Mutating an antibody Fv against CutA

The target was the divalent-cation tolerance protein CutA: MSARLVVLCASNSEEEARRIARAVVGKQLAACVNIVPGATSIYRWEGAIEEASEWLLLMKTTAAAYPHLEREIRALHSYSVPEIIALPIERGAESYLSWMDAGTVTGDAT

The starting Fv, numbered sequentially along each chain, was: VH: QVQLVQSGAEVKKPGASVKVSCKASGYTFTGYYMHWVRQAPGQGLEWMGYIYPVLGYTKYNEKFKGKATMTSDTSASTAYMELSSLRSDDTAVYYCARRGTLIAALDYWGQGTTVTVSS VL: DIVMTQSPSTLSASVGDRVTITCKASQSISDDLAWYQQKPGKAPKLLISDASSLQSGVPSRFSGSGSGTEFTLTISSLQPDDFATYFCQQYYKPPYTFGQGTKLEIK

Modelled complex:
Amino acid sequence: MSARLVVLCASNSEEEARRIARAVVGKQLAACVNIVPGATSIYRWEGAIEEASEWLLLMKTTAAAYPHLEREIRALHSYSVPEIIALPIERGAESYLSWMDAGTVTGDAT
Amino acid sequence: QVQLVQSGAEVKKPGASVKVSCKASGYTFTGYYMHWVRQAPGQGLEWMGYIYPVLGYTKYNEKFKGKATMTSDTSASTAYMELSSLRSDDTAVYYCARRGTLIAALDYWGQGTTVTVSS
Amino acid sequence: DIVMTQSPSTLSASVGDRVTITCKASQSISDDLAWYQQKPGKAPKLLISDASSLQSGVPSRFSGSGSGTEFTLTISSLQPDDFATYFCQQYYKPPYTFGQGTKLEIK
Repeated sequence: MSARLVVLCASNSEEEARRIARAVVGKQLAACVNIVPGATSIYRWEGAIEEASEWLLLMKTTAAAYPHLEREIRALHSYSVPEIIALPIERGAESYLSWMDAGTVTGDAT
Repeated sequence: QVQLVQSGAEVKKPGASVKVSCKASGYTFTGYYMHWVRQAPGQGLEWMGYIYPVLGYTKYNEKFKGKATMTSDTSASTAYMELSSLRSDDTAVYYCARRGTLIAALDYWGQGTTVTVSS
Repeated sequence: DIVMTQSPSTLSASVGDRVTITCKASQSISDDLAWYQQKPGKAPKLLISDASSLQSGVPSRFSGSGSGTEFTLTISSLQPDDFATYFCQQYYKPPYTFGQGTKLEIK
């Protein structure tokens, strides 16, 4: 069984966040995506402190799917350097983790 | 087996438009990106853009924005690319190609459609 | 845009030779690189994905290596069927650019 991950990704619009979420779930690269509005991002950029409103995506996936998930996000994301980071899921309810495993592995048709 | 079959060669005059079709079979059409690639005579390959049919979402190489319009008909498992305001330098072979999910490269290609623009 | 630069542009070699084609990216593309073979009048054919993964049905004399910015395609013992033009492509982020191509001519 592949290790399980929560992947954090930020988007600058709800439309983009929904597009990414639907694509990665539809391709079974993530079992589920939560989209959380109302994130305030504060960061240094080119010598200044900047602030932006963003949508945070919490993607539930596996280590086996992760490289493909990242590529999919980069295909759809508007940022040239998008926030994409993964955290290991140390524990979870077994039925939910099993559901994640069943929903996150695909093969291509040949 | 996965197969992409494109429409036949086209000869057009400058200023006209052309719509190339790419019919997919052997896989779930809506689940995969369809890319379009151009090859001018004697030249290399040039990425034009993609469509993701399940969402109707497109992304274009900036070079082809306003020239190319990519659409799909999910009920016919067919992708389309329309080229408008044709010029002689639009003469090329146009390929459709599927992007796999686990094999994220362009794993299946159509046979190509030659578009010739001449007066 | 990520610029993909292939070298050499043209390569002449004999049957049995070991040949190497290189592809350099203008910035890191991780392993997101494919190699395609194209014969005259035909569509490109995927040879290698993810820099080193050989596609099913591709002869084992083909291999790919590299990561980040520098990649190679190697043909260990050139055969007559290998006369073709070879392209690399990055798929790290759009636009998904190709190298300019390497024409392999057999002496």

All structures and changes in binding described here came from computation, and none was measured.

The first variant combined VH Y52I/I103V with VL Y92E, and the modelled interaction got weaker. VH Y52 had rested against target A23 and K27, and VL Y92 against target R74. The hydrogen bonds from VH I103 to target D108 and from VL Y92 to R74 used the binder's backbone, so losing the aromatic side chains seemed the likelier cost. The variant could not be placed reliably, however, and the starting design remained the running best.

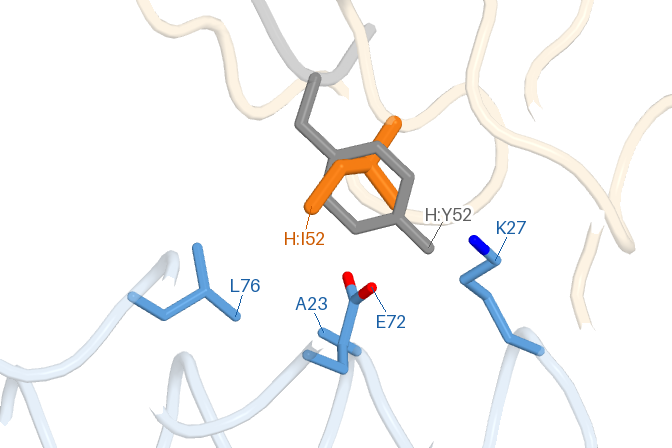
VH Y52I is shown near target A23, K27, E72 and L76, with the old side chain gray, the new one orange and target residues blue. Throughout, dashed lines are the polar contacts of just the one model drawn; some don't hold up in repeat predictions, and the text doesn't count them.

VH Y27T with VL Y96M also gave a predicted loss. The two tyrosines had only grazed target A109 and A75, respectively, and no dependable complex emerged for their replacements. Such marginal contacts did not explain the result, though the rings may have supported the binder's own loops.

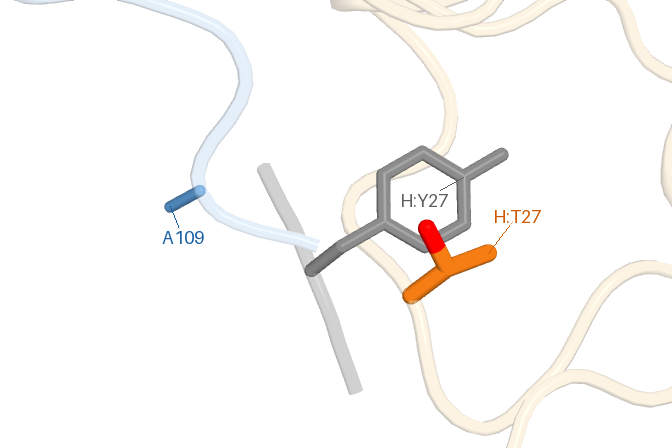
VH Y27T is shown with target A109.

Pairing VH A104Y with VL Y96F weakened the modelled interaction. VH A104 had lightly touched target R71, as VL Y96 had target A75. Tyrosine may have been too bulky for the alanine's space, or the hydroxyl of VL Y96 may have mattered, but the new binding geometry was too uncertain to say.

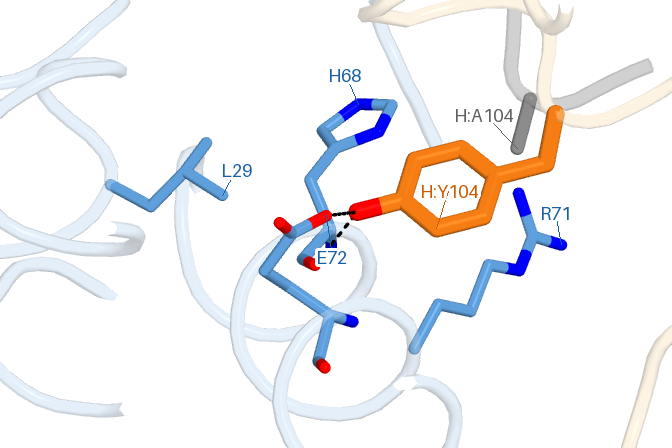
VH A104Y is shown among target L29, H68, R71 and E72.

VL D32E, made alone, brought a predicted loss. This CDR-L1 aspartate had packed against target R71 and formed salt bridges with both R71 and R74. Glutamate kept the charge but added a methylene group, and the variant had no trustworthy placement. Bridging two arginines probably depended on the reach of the side chain as well as its charge.

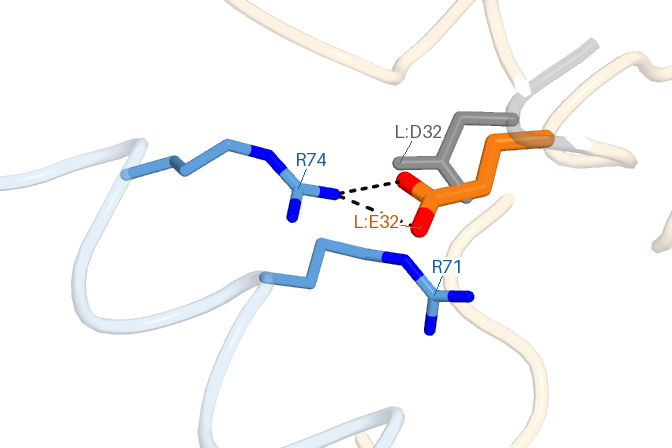
VL D32E is shown beside target R71 and R74.

With VH G31Q, the modelled interaction got stronger. The backbone at this CDR-H1 position hydrogen-bonded to target K27 both before and after, while VH L102 picked up packing against target V105. The glutamine side chain made no new contact to explain the gain, so its effect may have been indirect, through loop shape. This variant became the running best.

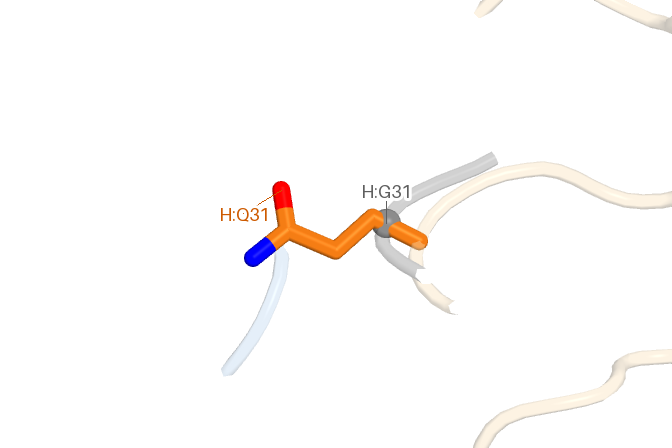
VH G31Q is shown, with no target residue near enough to draw.

VL S30R left predicted binding about the same and was not kept. The serine had made no lasting contact, whereas the arginine formed a salt bridge with target E70 and also approached the positive charge of target R74. The attraction and repulsion plausibly cancelled.

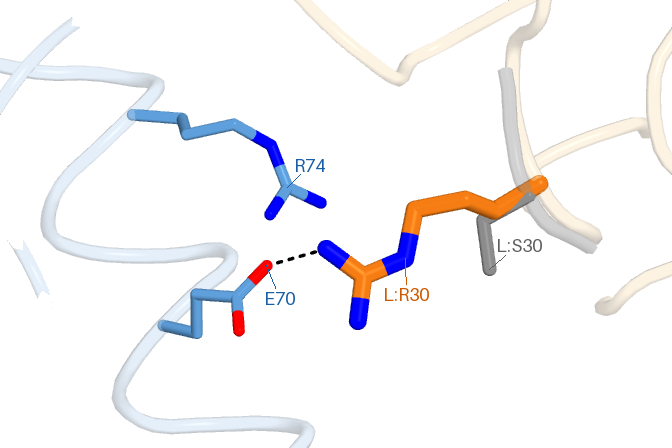
VL S30R is shown with target E70 and R74.

VH R99Q/L102I together with VL K93N produced a large predicted loss. In CDR-H3, R99 had lain against target R71 despite their like charges, and L102 against target H68 and V105. VL K93 had only brushed target S80. Isoleucine branches closer to the backbone than leucine and may have fitted poorly, but with three mutations and no credible complex, the cause stayed open.

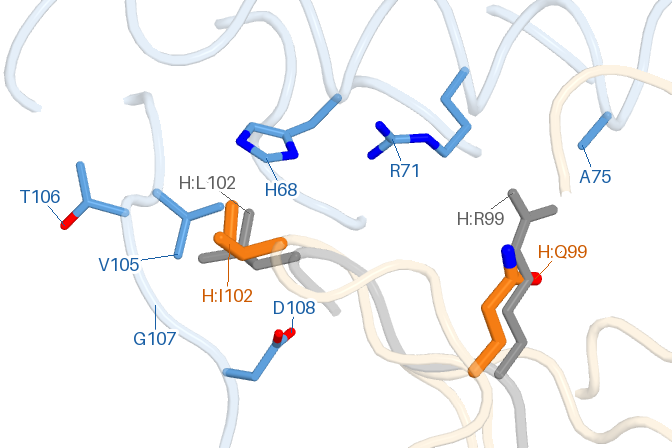
VH R99Q/L102I is shown with target H68, R71, A75, V105, T106, G107 and D108.

VH Y57E made the modelled interaction much weaker. The CDR-H2 tyrosine had packed against target R19 and L76. Although glutamate could in principle pair with the arginine, the variant found no convincing position on the target. A small, charged side chain was probably a poor substitute for a ring covering the nonpolar leucine.

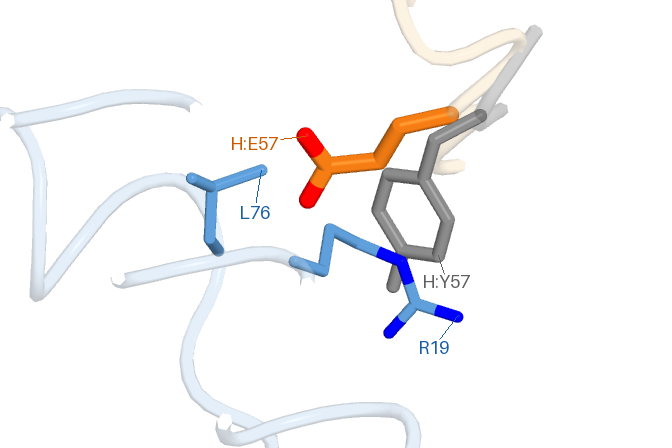
VH Y57E, laid onto the earlier design's pose, is shown with target R19 and L76.

For VH Y52R/Y57F, the predicted loss was again large. VH Y52 had contacted target A23 and K27, and VH Y57 target R19 and L76, but the new contacts could not be established. Arginine at position 52 would have brought positive charge toward K27, a plausible penalty, although this pair did not separate that from the removal of the hydroxyl at 57.

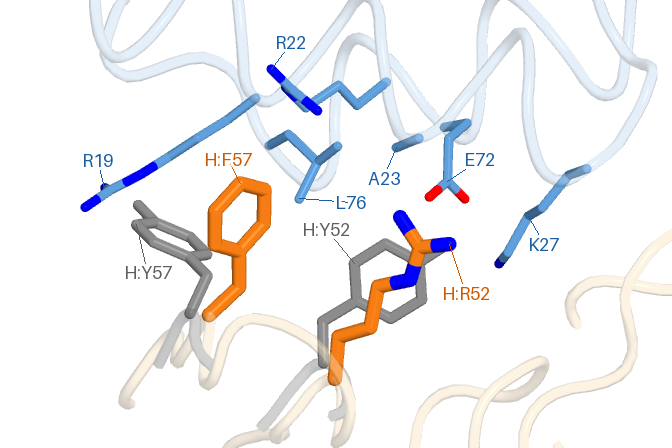
VH Y52R/Y57F is shown with target R19, R22, A23, K27, E72 and L76.

VL Y91W yielded a predicted gain and was carried forward. The tyrosine had packed against target R71, which the tryptophan scarcely reached. Elsewhere, VH R99 gained a salt bridge with target E72, while VH T101 lost its hydrogen bond and packing with target K27, and VL D32 lost its packing on R71. The new salt bridge may have outweighed these losses, since the tryptophan's own contacts offered no explanation.

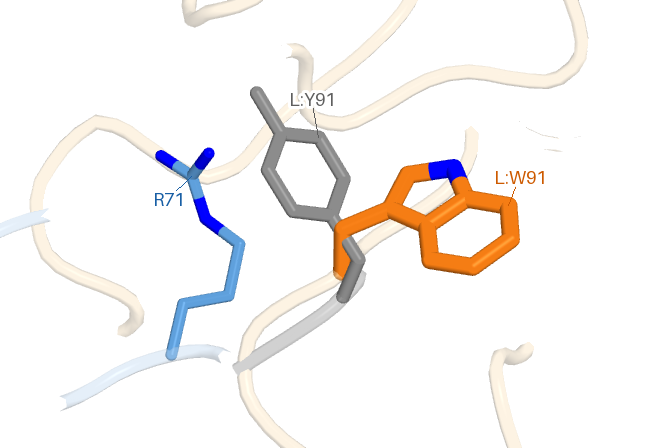
VL Y91W is shown next to target R71.

VH L55D/Y57F strengthened the modelled interaction, and both mutations joined the running best. VH L55 had skimmed target R19, R22 and A23, whereas the aspartate formed a salt bridge with R19. VH F57 preserved the packing against target R19 and L76, suggesting that the ring sufficed without its hydroxyl. The salt bridge was a plausible source of the gain, though neither mutation was tested alone. The result also pointed toward VH Y52R as the trouble in the earlier pairing with Y57F.

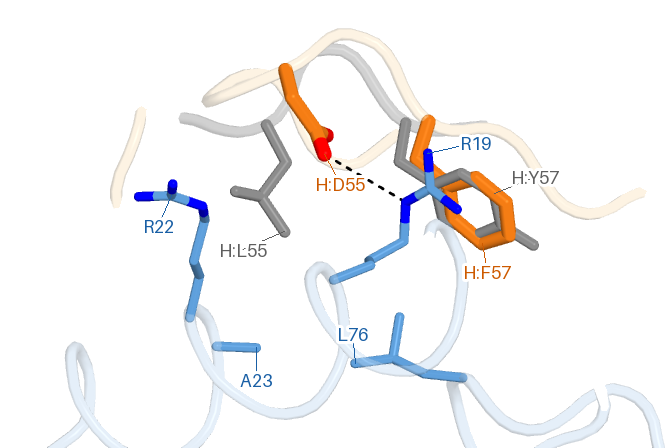
VH L55D/Y57F is shown with target R19, R22, A23 and L76.

After VH R99A, predicted binding was essentially unchanged. Alanine made no steady contact, giving up the salt bridge with target E72 but also removing a positive charge from beside target R71. VH L102 lost packing against target D108 as well. The arginine's benefits and costs appeared roughly balanced, and the running best retained it.

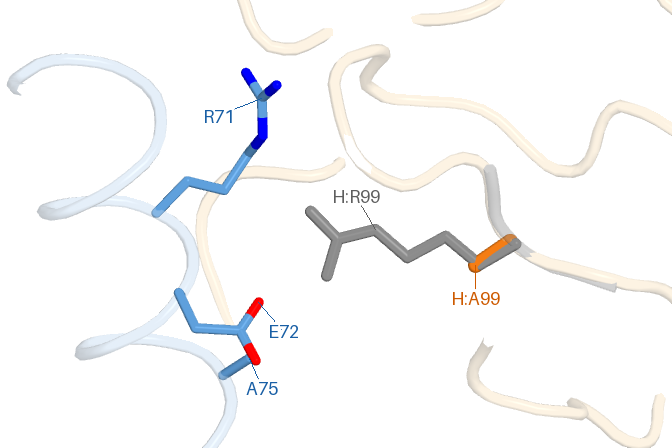
VH R99A is shown with target R71, E72 and A75.

VH Y33N led to a predicted loss. This CDR-H1 tyrosine had hydrogen-bonded to target E72 and packed against E72 and L76, while asparagine made only glancing contact with target K27. The binder shifted, breaking the hydrogen bonds from VH Y50 and K59 to the target backbone at A75 and H77, and parting VH L102 from target D108. The tyrosine therefore seemed to help seat the wider interface.

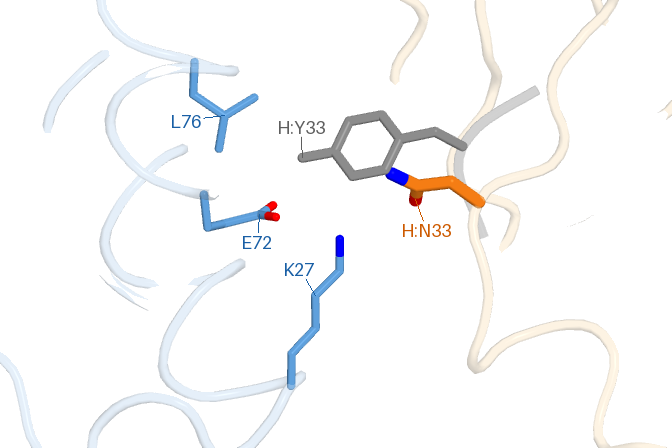
VH Y33N is shown with target K27, E72 and L76.

Combining VH Y50F/L102F with the reversion VL W91Y made the modelled interaction stronger and gave a new running best. VH F50 lost the hydrogen bond to the backbone of target A75, but VH K59 gained one there. VH F102 packed against target H68, V105, D108 and A109 as leucine had, though without the backbone hydrogen bond to H68. VL Y91 again lay against target R71, and VH Y52 and T101 gained packing on target A23 and L29, respectively. Better overall packing may have driven the gain, but no single mutation could be credited.

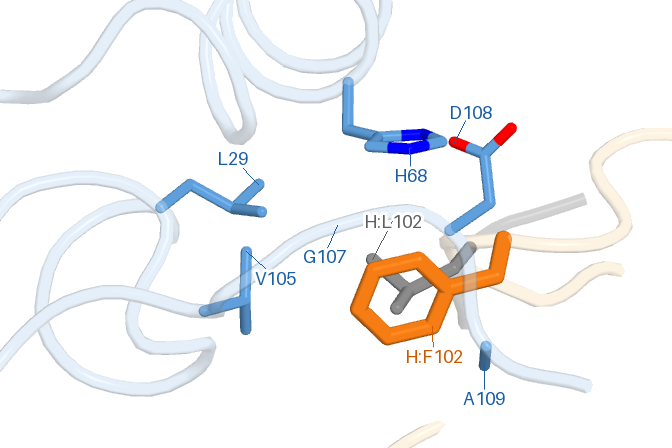
VH L102F is shown among target L29, H68, V105, G107, D108 and A109.

VH Y33I left the modelled interaction far weaker. Isoleucine lost the tyrosine's hydrogen bond and packing with target E72 and hardly reached target L76. VH Y52 traded target K27 for R19 and L76, VH D55 came near the like charge of target E15, and VH T101 left target L29. Moving the charge of VH R99 away from target R71 evidently did not compensate. With both a polar and a nonpolar replacement faring worse, position 33 appeared to need tyrosine's combination of reach, ring and hydroxyl.

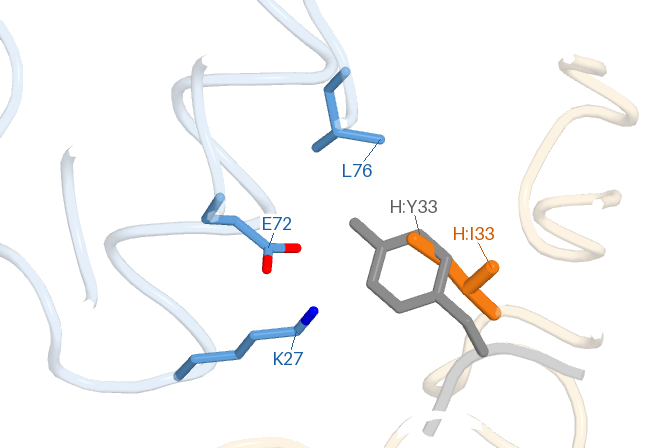
VH Y33I is shown with target K27, E72 and L76.

VH F57W/K59S/T101E caused a large predicted loss. VH F57 had covered target R19 and L76, VH K59 had hydrogen-bonded to the target backbone at A75 and H77, and VH T101 had rested on target L29. No reliable arrangement was found for the variant. Tryptophan may have been too large, serine too short, or glutamate too polar beside leucine, and these possibilities could not be separated.

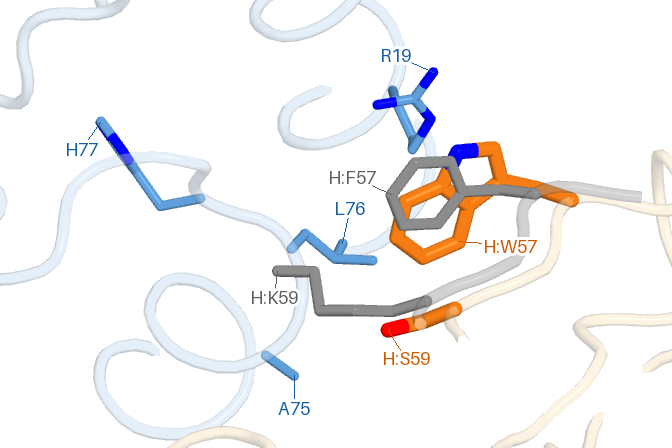
VH F57W/K59S is shown with target R19, A75, L76 and H77.

The best design overall carried VH G31Q/Y50F/L55D/Y57F/L102F, with VL back at its starting sequence. Its predicted binding was far stronger than that of the starting Fv, although confidence in the modelled interface was only moderate.

Its sequence was: VH: QVQLVQSGAEVKKPGASVKVSCKASGYTFTQYYMHWVRQAPGQGLEWMGFIYPVDGFTKYNEKFKGKATMTSDTSASTAYMELSSLRSDDTAVYYCARRGTFIAALDYWGQGTTVTVSS VL: DIVMTQSPSTLSASVGDRVTITCKASQSISDDLAWYQQKPGKAPKLLISDASSLQSGVPSRFSGSGSGTEFTLTISSLQPDDFATYFCQQYYKPPYTFGQGTKLEIK

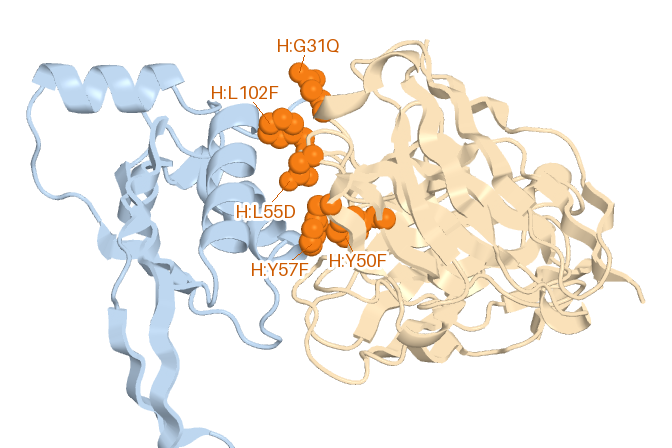
The whole final complex is shown with the target pale blue, the binder pale orange and the side chains that differ from the start as orange spheres.

Taken together, the predictions favored aromatic rings against the CutA helices and short acidic side chains facing their arginines. The clearest preferences were tyrosine at VH 33 for target E72 and L76, phenylalanine or tyrosine at VH 57 for target R19 and L76, and aspartate at VL 32 for target R71 and R74. Combined mutations gave less direct support to VH Y52 on target A23 and K27, VH D55 opposite target R19, VH K59 reaching the target backbone, and VH F102 on target H68 and the C-terminal loop. VL D50, Y91 and Y92 added further contacts around target R71 and R74. The predictions disfavored replacing the central rings with smaller or charged side chains and lengthening VL D32, and they showed no net reward for an arginine whose salt bridge also placed it beside a target arginine.